# Mutating a nanobody against acylphosphatase

The target is acylphosphatase from Bacillaceae.

Target sequence: MECWLMKVYGRVQGVGFRYFTQTEALTLNINGWAKNEDDGTVTVYAIGTASSLEAFLTKVETGPPFAKVKKVTVNKQEEWTNPSTFQIR

Starting nanobody, numbered sequentially along the chain: QVQLQESGGGLVQAGGSLRLSCAASGRTFGIITMAWFRQTPGKEREFVAAIELFDGSPLYADSVKGRLTISRGNAKNTVSLQMNVLKPDDTAVYYCAAYWLTPTDSRLYWGQGTQVTVSS

Every structure and outcome here reflects how a structure prediction model sees the interface, and none comes from a lab measurement.

## Trial 1: I32L/F54N/L108Y

With I32L/F54N/L108Y, the nanobody is a far poorer predicted binder than the starting design. Before the change, its Ile32 in CDR1 rests against the target's Tyr19, which Phe54 in CDR2 only grazes. Leu108 in CDR3 lies against the target's Pro65 and Phe66.

The variant cannot be placed on the target with confidence, so its contacts are unknown. A tyrosine may be too bulky at position 108, but any of the three mutations could be responsible. The starting design remains the current lead.

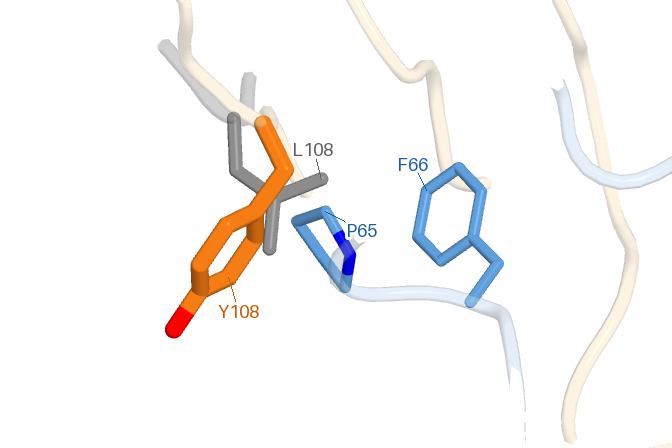
L108Y beside the target's Pro65 and Phe66, with the old side chain in gray, the new one in orange and target residues in blue. Dashes in these pictures mark polar contacts in a single prediction; the text goes by what most predictions agree on, which may be fewer bonds.

## Trial 2: T33M/A35T

Computed binding goes down sharply with the CDR1 pair T33M/A35T, and neither is kept. In the current lead, Thr33 touches the target's Val15 and Phe66 and hydrogen-bonds to its Gly16 backbone. The binder's Ala35 meets the same phenylalanine.

Met33 and Thr35 preserve the nonpolar contacts, but the hydrogen bond disappears and the binder's Tyr99 loses touch with target Phe66. New contacts from the binder's Glu52, Leu59 and Leu101 do not compensate. The larger side chains may crowd the space around the target's ring.

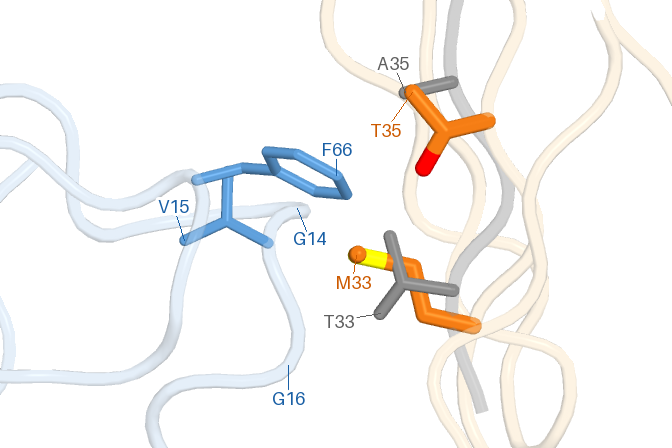
T33M and A35T with the target's Gly14, Val15, Gly16 and Phe66.

## Trial 3: S57V

Predicted affinity rises with S57V in CDR2. The binder's Ser57 only brushes the target's Gly14, whereas valine settles against it. Nearby, the binder's Glu52 gains a hydrogen bond to the backbone of target Val15.

Glycine has no side chain, so a neighbor can lie right against its backbone, and a compact, branched valine probably covers that surface better than serine does. The S57V design becomes the current lead.

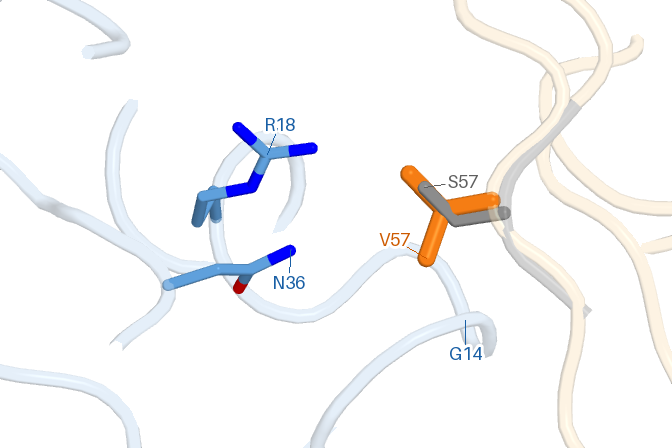
S57V with the target's Gly14, Arg18 and Asn36.

## Trial 4: D55L/A97T/L101A

D55L/A97T/L101A makes predicted binding much weaker, so the current lead stands. Its Asp55 in CDR2 forms a salt bridge with the target's Arg18. In CDR3, Ala97 touches target Phe66, and Leu101 leans on Tyr19 and Thr23 in a target helix.

No reliable arrangement emerges for the variant. Leucine cannot form the salt bridge, threonine adds bulk and polarity beside an aromatic ring, and alanine has less reach than leucine. Each is a plausible cost, and this trial cannot separate them.

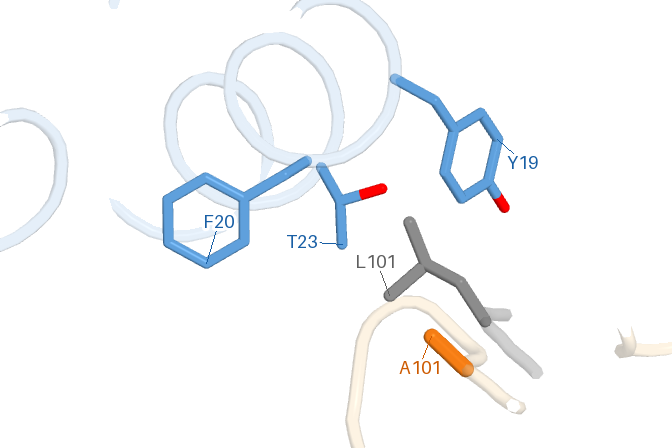
L101A with the target's Tyr19, Phe20 and Thr23.

## Trial 5: I32A/V57S/A97F

Predicted affinity falls steeply with I32A/V57S/A97F, and the set is dropped. It shortens the binder side chain lying on target Tyr19, takes back the valine covering target Gly14, and puts a large ring where a methyl group met target Phe66.

The modelled complex is too uncertain to read. Trial 3 suggests that returning to serine costs something, while lost contact at position 32 or crowding at 97 could add to the damage.

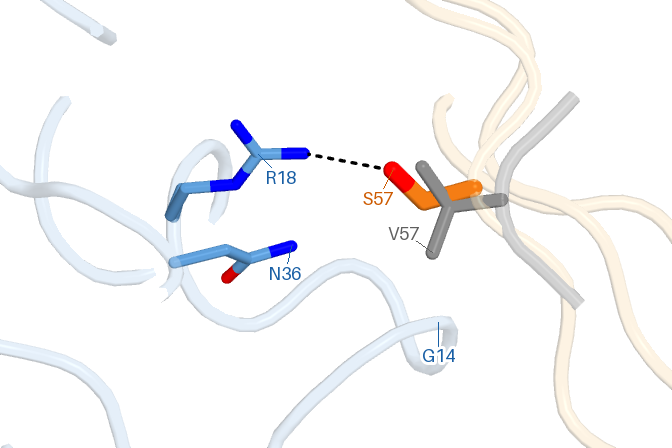
V57S with the target's Gly14, Arg18 and Asn36.

## Trial 6: T33Q/D55Q/L59E

The T33Q/D55Q/L59E variant is a much poorer predicted binder and is set aside. In the current lead, Thr33 bonds to the target's Gly16 backbone, Asp55 pairs with target Arg18, and Leu59 in CDR2 lies along target Arg11.

Glutamine is longer than threonine and lacks aspartate's charge, so both fit and charge pairing may suffer. Glutamate could in principle suit a neighboring arginine, but there is no trustworthy structure to show whether it does.

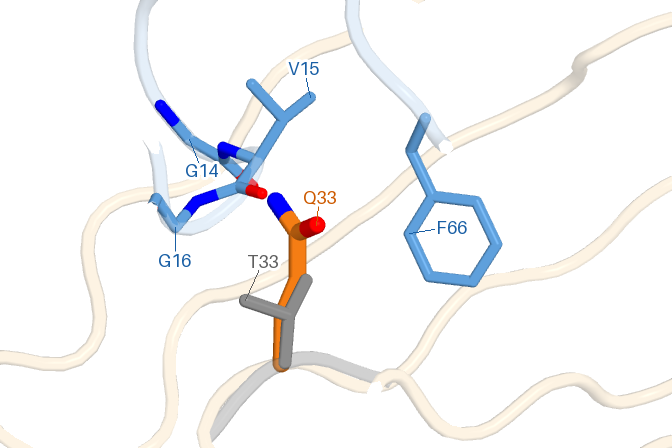
T33Q, laid onto the earlier design's pose, with the target's Gly14, Val15, Gly16 and Phe66.

## Trial 7: F54L/A97P

Computed binding is essentially unchanged by F54L/A97P. In the current lead, Phe54 now rests on the target's Tyr19, and leucine takes over that contact. The binder's Pro97 meets target Phe66 just as alanine did.

Both replacements are nonpolar, and proline is compact, which may be why the interface accepts them. With no gain, neither is carried forward.

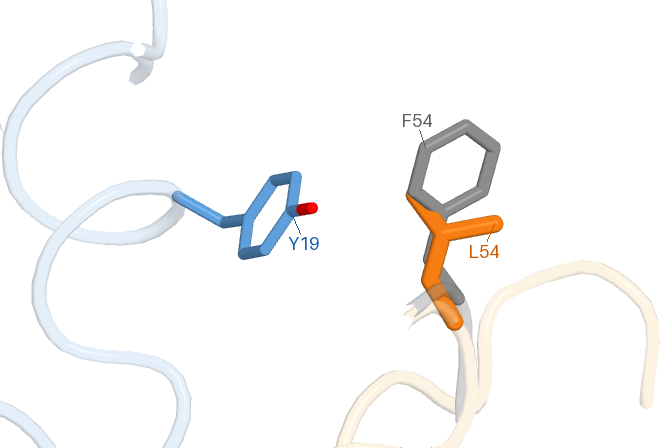
F54L beside the target's Tyr19.

## Trial 8: P103L

P103L in CDR3 leaves predicted affinity about where it was. The binder's Pro103 skims the target's Thr23 and Thr27, while the longer leucine reaches target Leu26.

A contact between leucines looks attractive, yet it brings no clear benefit, perhaps because it lies at the margin of the site. The current lead keeps its proline.

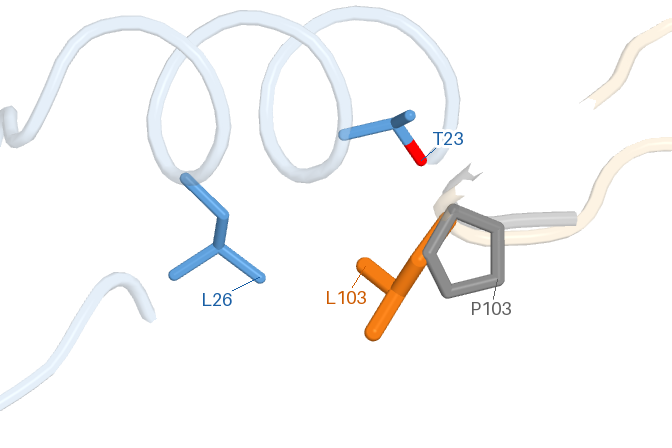
P103L with the target's Thr23 and Leu26.

## Trial 9: A97M/L101T

Predicted binding is far weaker with A97M/L101T, and the current lead holds. The mutations replace the binder's small alanine against target Phe66 and its leucine against target Tyr19 and Thr23. The variant finds no dependable placement.

Methionine may need too much room, and threonine may be too short and polar to cover the helix. As in trial 4, the two positions change together, so neither can take the blame alone.

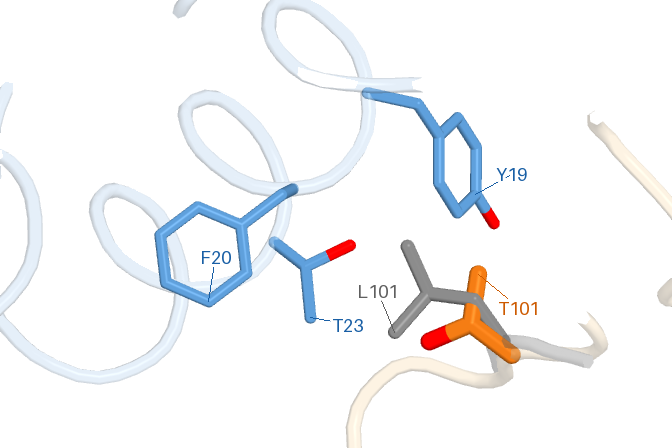
L101T with the target's Tyr19, Phe20 and Thr23.

## Trial 10: F54L

On its own, F54L makes no real difference to computed binding. The binder's Leu54 again stands in for phenylalanine against target Tyr19, and its Val57 picks up a contact with target Gln13.

Position 54 evidently does not need an aromatic ring. The result also implies that A97P was close to neutral in trial 7. The current lead retains Phe54.

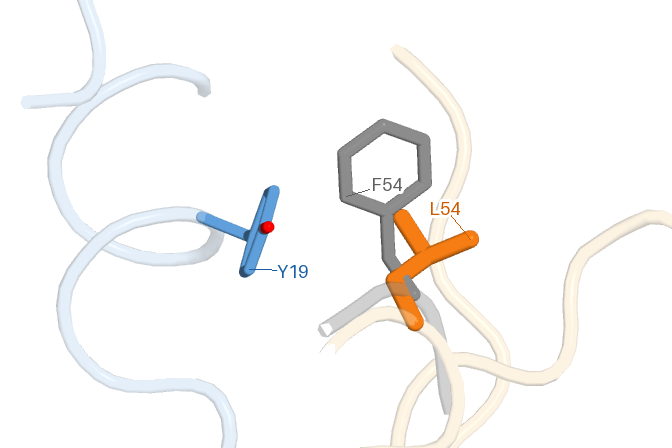
F54L next to the target's Tyr19.

## Trial 11: T33V/E52H/L101N

Computed binding goes far down with T33V/E52H/L101N, so none is adopted. In the current lead, Glu52 in CDR2 nestles against the target's Gly14 and Gly16, hydrogen-bonds to its Val15 and Gly16 backbone, and forms a salt bridge with its Arg18.

Histidine lacks the negative charge and is unlikely to reproduce that network. Valine also removes the hydroxyl at binder position 33, and asparagine puts a polar group where Leu101 covered the target helix. The variant's position on the target is unresolved, as is each mutation's share of the loss.

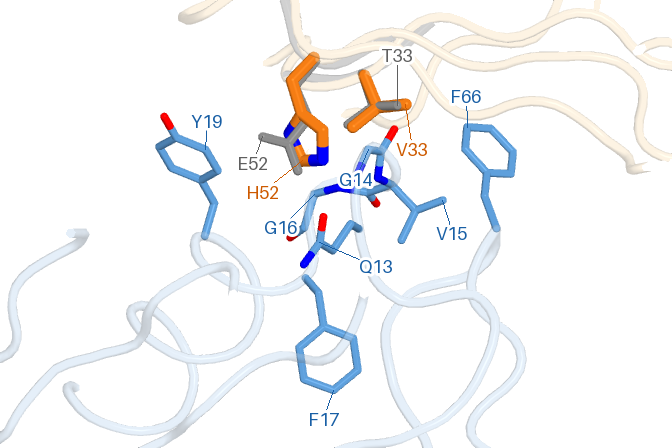
E52H and T33V, laid onto the earlier design's pose, with the target's Gln13 to Phe17, Tyr19 and Phe66.

## Trial 12: E52T

E52T alone yields a far poorer predicted binder. The binder's Thr52 hydrogen-bonds to the target's Gly14 backbone and touches its Tyr19. However, glutamate's bonds to target Val15 and Gly16 are gone, along with the salt bridge to target Arg18.

Here the loss belongs to a single position. Glutamate probably has both the length and the charge to engage the loop backbone and the arginine at once, which a short, neutral side chain cannot do. Glu52 stays in the current lead.

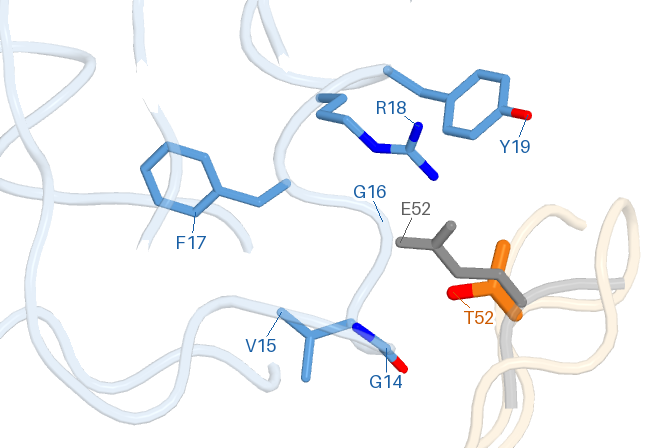
E52T with the target's Gly14, Val15, Gly16, Phe17, Arg18 and Tyr19.

## Trial 13: A50L/L59W/Y99R

With A50L/L59W/Y99R, predicted affinity falls a long way, and the variant is discarded. The current lead's Ala50 in CDR2 sits just within reach of target Gly14 and Val15, and its Leu59 contacts target Arg11. Tyr99 in CDR3 spreads across the target's Pro64, Pro65 and Phe66.

Aromatic rings stack well on prolines, so a flexible, charged arginine may be a poor substitute. The other mutations add considerable bulk. Without a credible model of the complex, these explanations remain guesses.

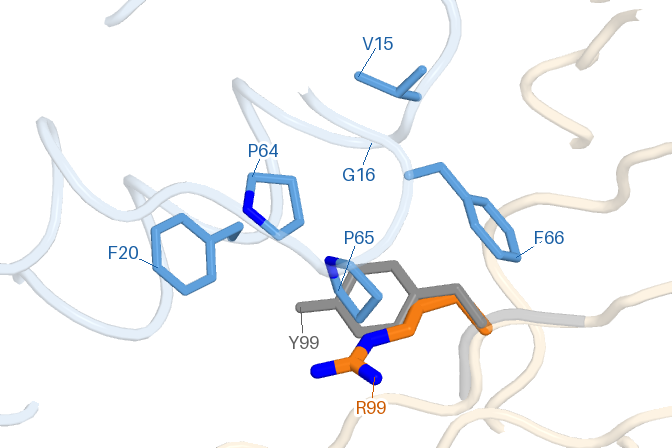
Y99R, laid onto the earlier design's pose, with target residues including Phe20, Pro64, Pro65 and Phe66.

## Trial 14: T33Q

Predicted binding is much weaker with T33Q by itself, and the current lead is unchanged. The binder's Gln33 still touches target Val15 and Phe66, but its backbone hydrogen bond goes to target Gly14 instead of Gly16. The binder's Tyr99 also loses contact with target Phe66.

That same contact vanished in trial 2, which put methionine here. A long side chain at position 33 therefore seems to disturb the fit around the target's ring. T33Q could have been enough to cause the drop in trial 6.

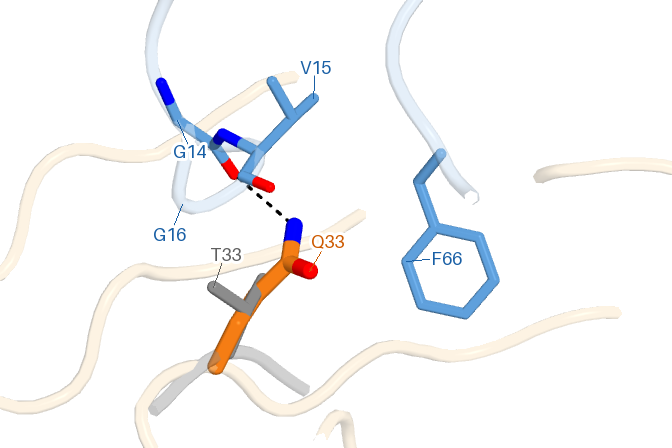
T33Q with the target's Gly14, Val15, Gly16 and Phe66.

## Trial 15: P58T/L59D

The CDR2 pair P58T/L59D gives a far better predicted binder, which becomes the current lead. The binder's Pro58 had no consistent contact, while Thr58 lightly touches the target's Gln13 and Gly14. Asp59 lies against target Arg11, as leucine did. Elsewhere, the binder's Glu52 gains a hydrogen bond to the target's Gly14 backbone, and its Phe54 comes away from target Tyr19.

A negative charge near arginine may help, although no salt bridge appears there. Replacing proline may also let CDR2 settle more closely on the target loop. Neither mutation is tested alone, so the credit belongs to the pair.

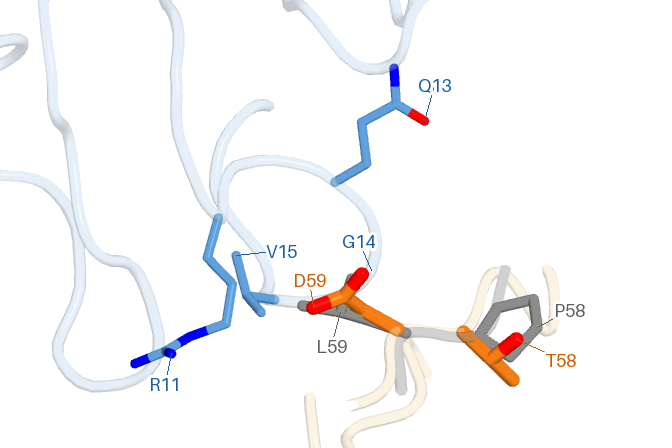
L59D and P58T with the target's Arg11, Gln13, Gly14 and Val15.

## Trial 16: P103L/R107K

Predicted affinity holds roughly steady with P103L/R107K in CDR3. As in trial 8, the binder's Leu103 trades proline's faint contacts with target Thr23 and Thr27 for one with target Leu26. Neither arginine nor lysine at binder position 107 makes a lasting contact.

The added leucine contact again seems to matter little, and both mutations are left behind.

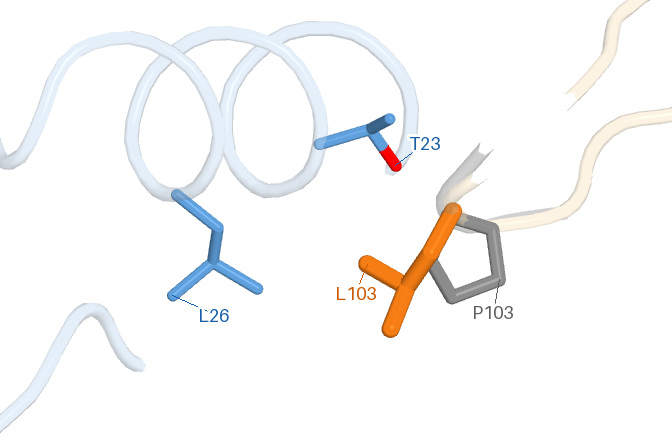
P103L beside the target's Thr23 and Leu26.

## Trial 17: R107K

R107K alone leaves computed binding at about the same level. It exchanges one long, positive side chain for another at a binder position that has no regular partner on the target before or after. A neutral outcome fits that picture, and the current lead keeps Arg107.

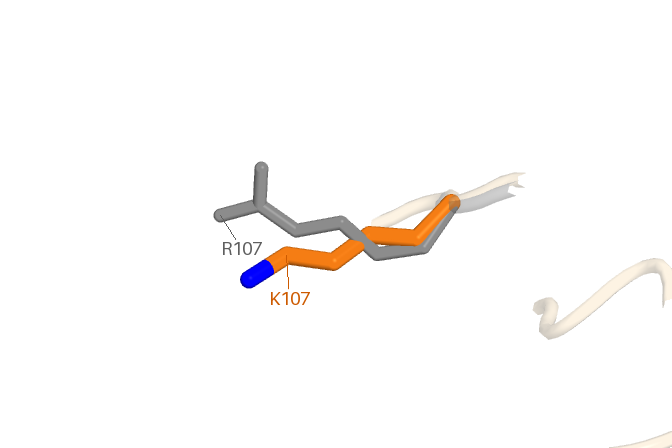
R107K, with no target residue close enough to be drawn.

## Trial 18: T33V/R107K/L108A

Predicted binding is stronger with T33V/R107K/L108A, and all three enter the current lead. The binder's Val33 keeps threonine's contacts with target Val15 and Phe66 while giving up the hydrogen bond to target Gly16. Lys107 just grazes target Pro65. Ala108 still touches target Pro65 and Phe66, and the binder's framework residue Trp110 now reaches that phenylalanine too.

Trimming Leu108 may make room for the tryptophan to approach. Valine has nearly the shape of threonine, which suggests that size matters more than hydrogen bonding at position 33. R107K was neutral alone, so the gain probably involves T33V, L108A or both.

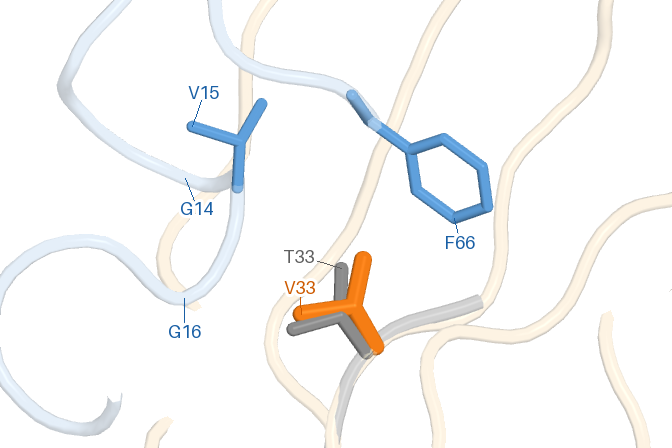
T33V with the target's Gly14, Val15, Gly16 and Phe66.

## The final design: T33V/S57V/P58T/L59D/R107K/L108A

The best design overall comes from trial 18 and includes the mutations kept in trials 3 and 15. It is a far better predicted binder than the starting nanobody, and its interface is modelled with confidence.

Final sequence: QVQLQESGGGLVQAGGSLRLSCAASGRTFGIIVMAWFRQTPGKEREFVAAIELFDGVTDYADSVKGRLTISRGNAKNTVSLQMNVLKPDDTAVYYCAAYWLTPTDSKAYWGQGTQVTVSS

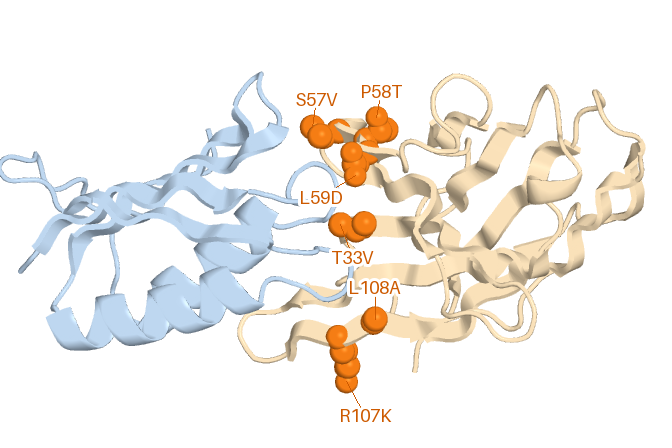
The whole final complex, with the target in pale blue, the binder in pale orange and side chains that differ from the start as orange spheres.

## What this target wants from a binder

The predictions favor acidic side chains facing the target's Gly14 to Gly16 loop and Arg18. The clearest case is the binder's Glu52, which bonds to that backbone and pairs with the arginine. Binder Asp55 shares the arginine and, in the final design, hydrogen-bonds to target Tyr19, though it is never changed alone. Further along CDR2, Val57 is favored over serine against target Gly14, and Thr58 with Asp59 is favored as a pair.

Around the target's Pro65 and Phe66, the predictions favor a nonpolar pocket. The binder's Phe37, Tyr99 and Trp110 supply aromatic walls, while Val33, Ala35, Ala97 and Ala108 keep the lining compact. Its Ile32 and Leu101 add nonpolar cover on the target helix at Tyr19, and its Phe47 rests on target Arg11. The swaps F54L, P103L and R107K make little difference on their own.

The firmest things to avoid in the binder are a long side chain at position 33 and a short, neutral one at 52. Bulk at 97 or 108, a smaller or polar residue at 101, and loss of the ring at 99 also accompany large falls in predicted affinity, but only alongside other mutations, so those warnings are less certain.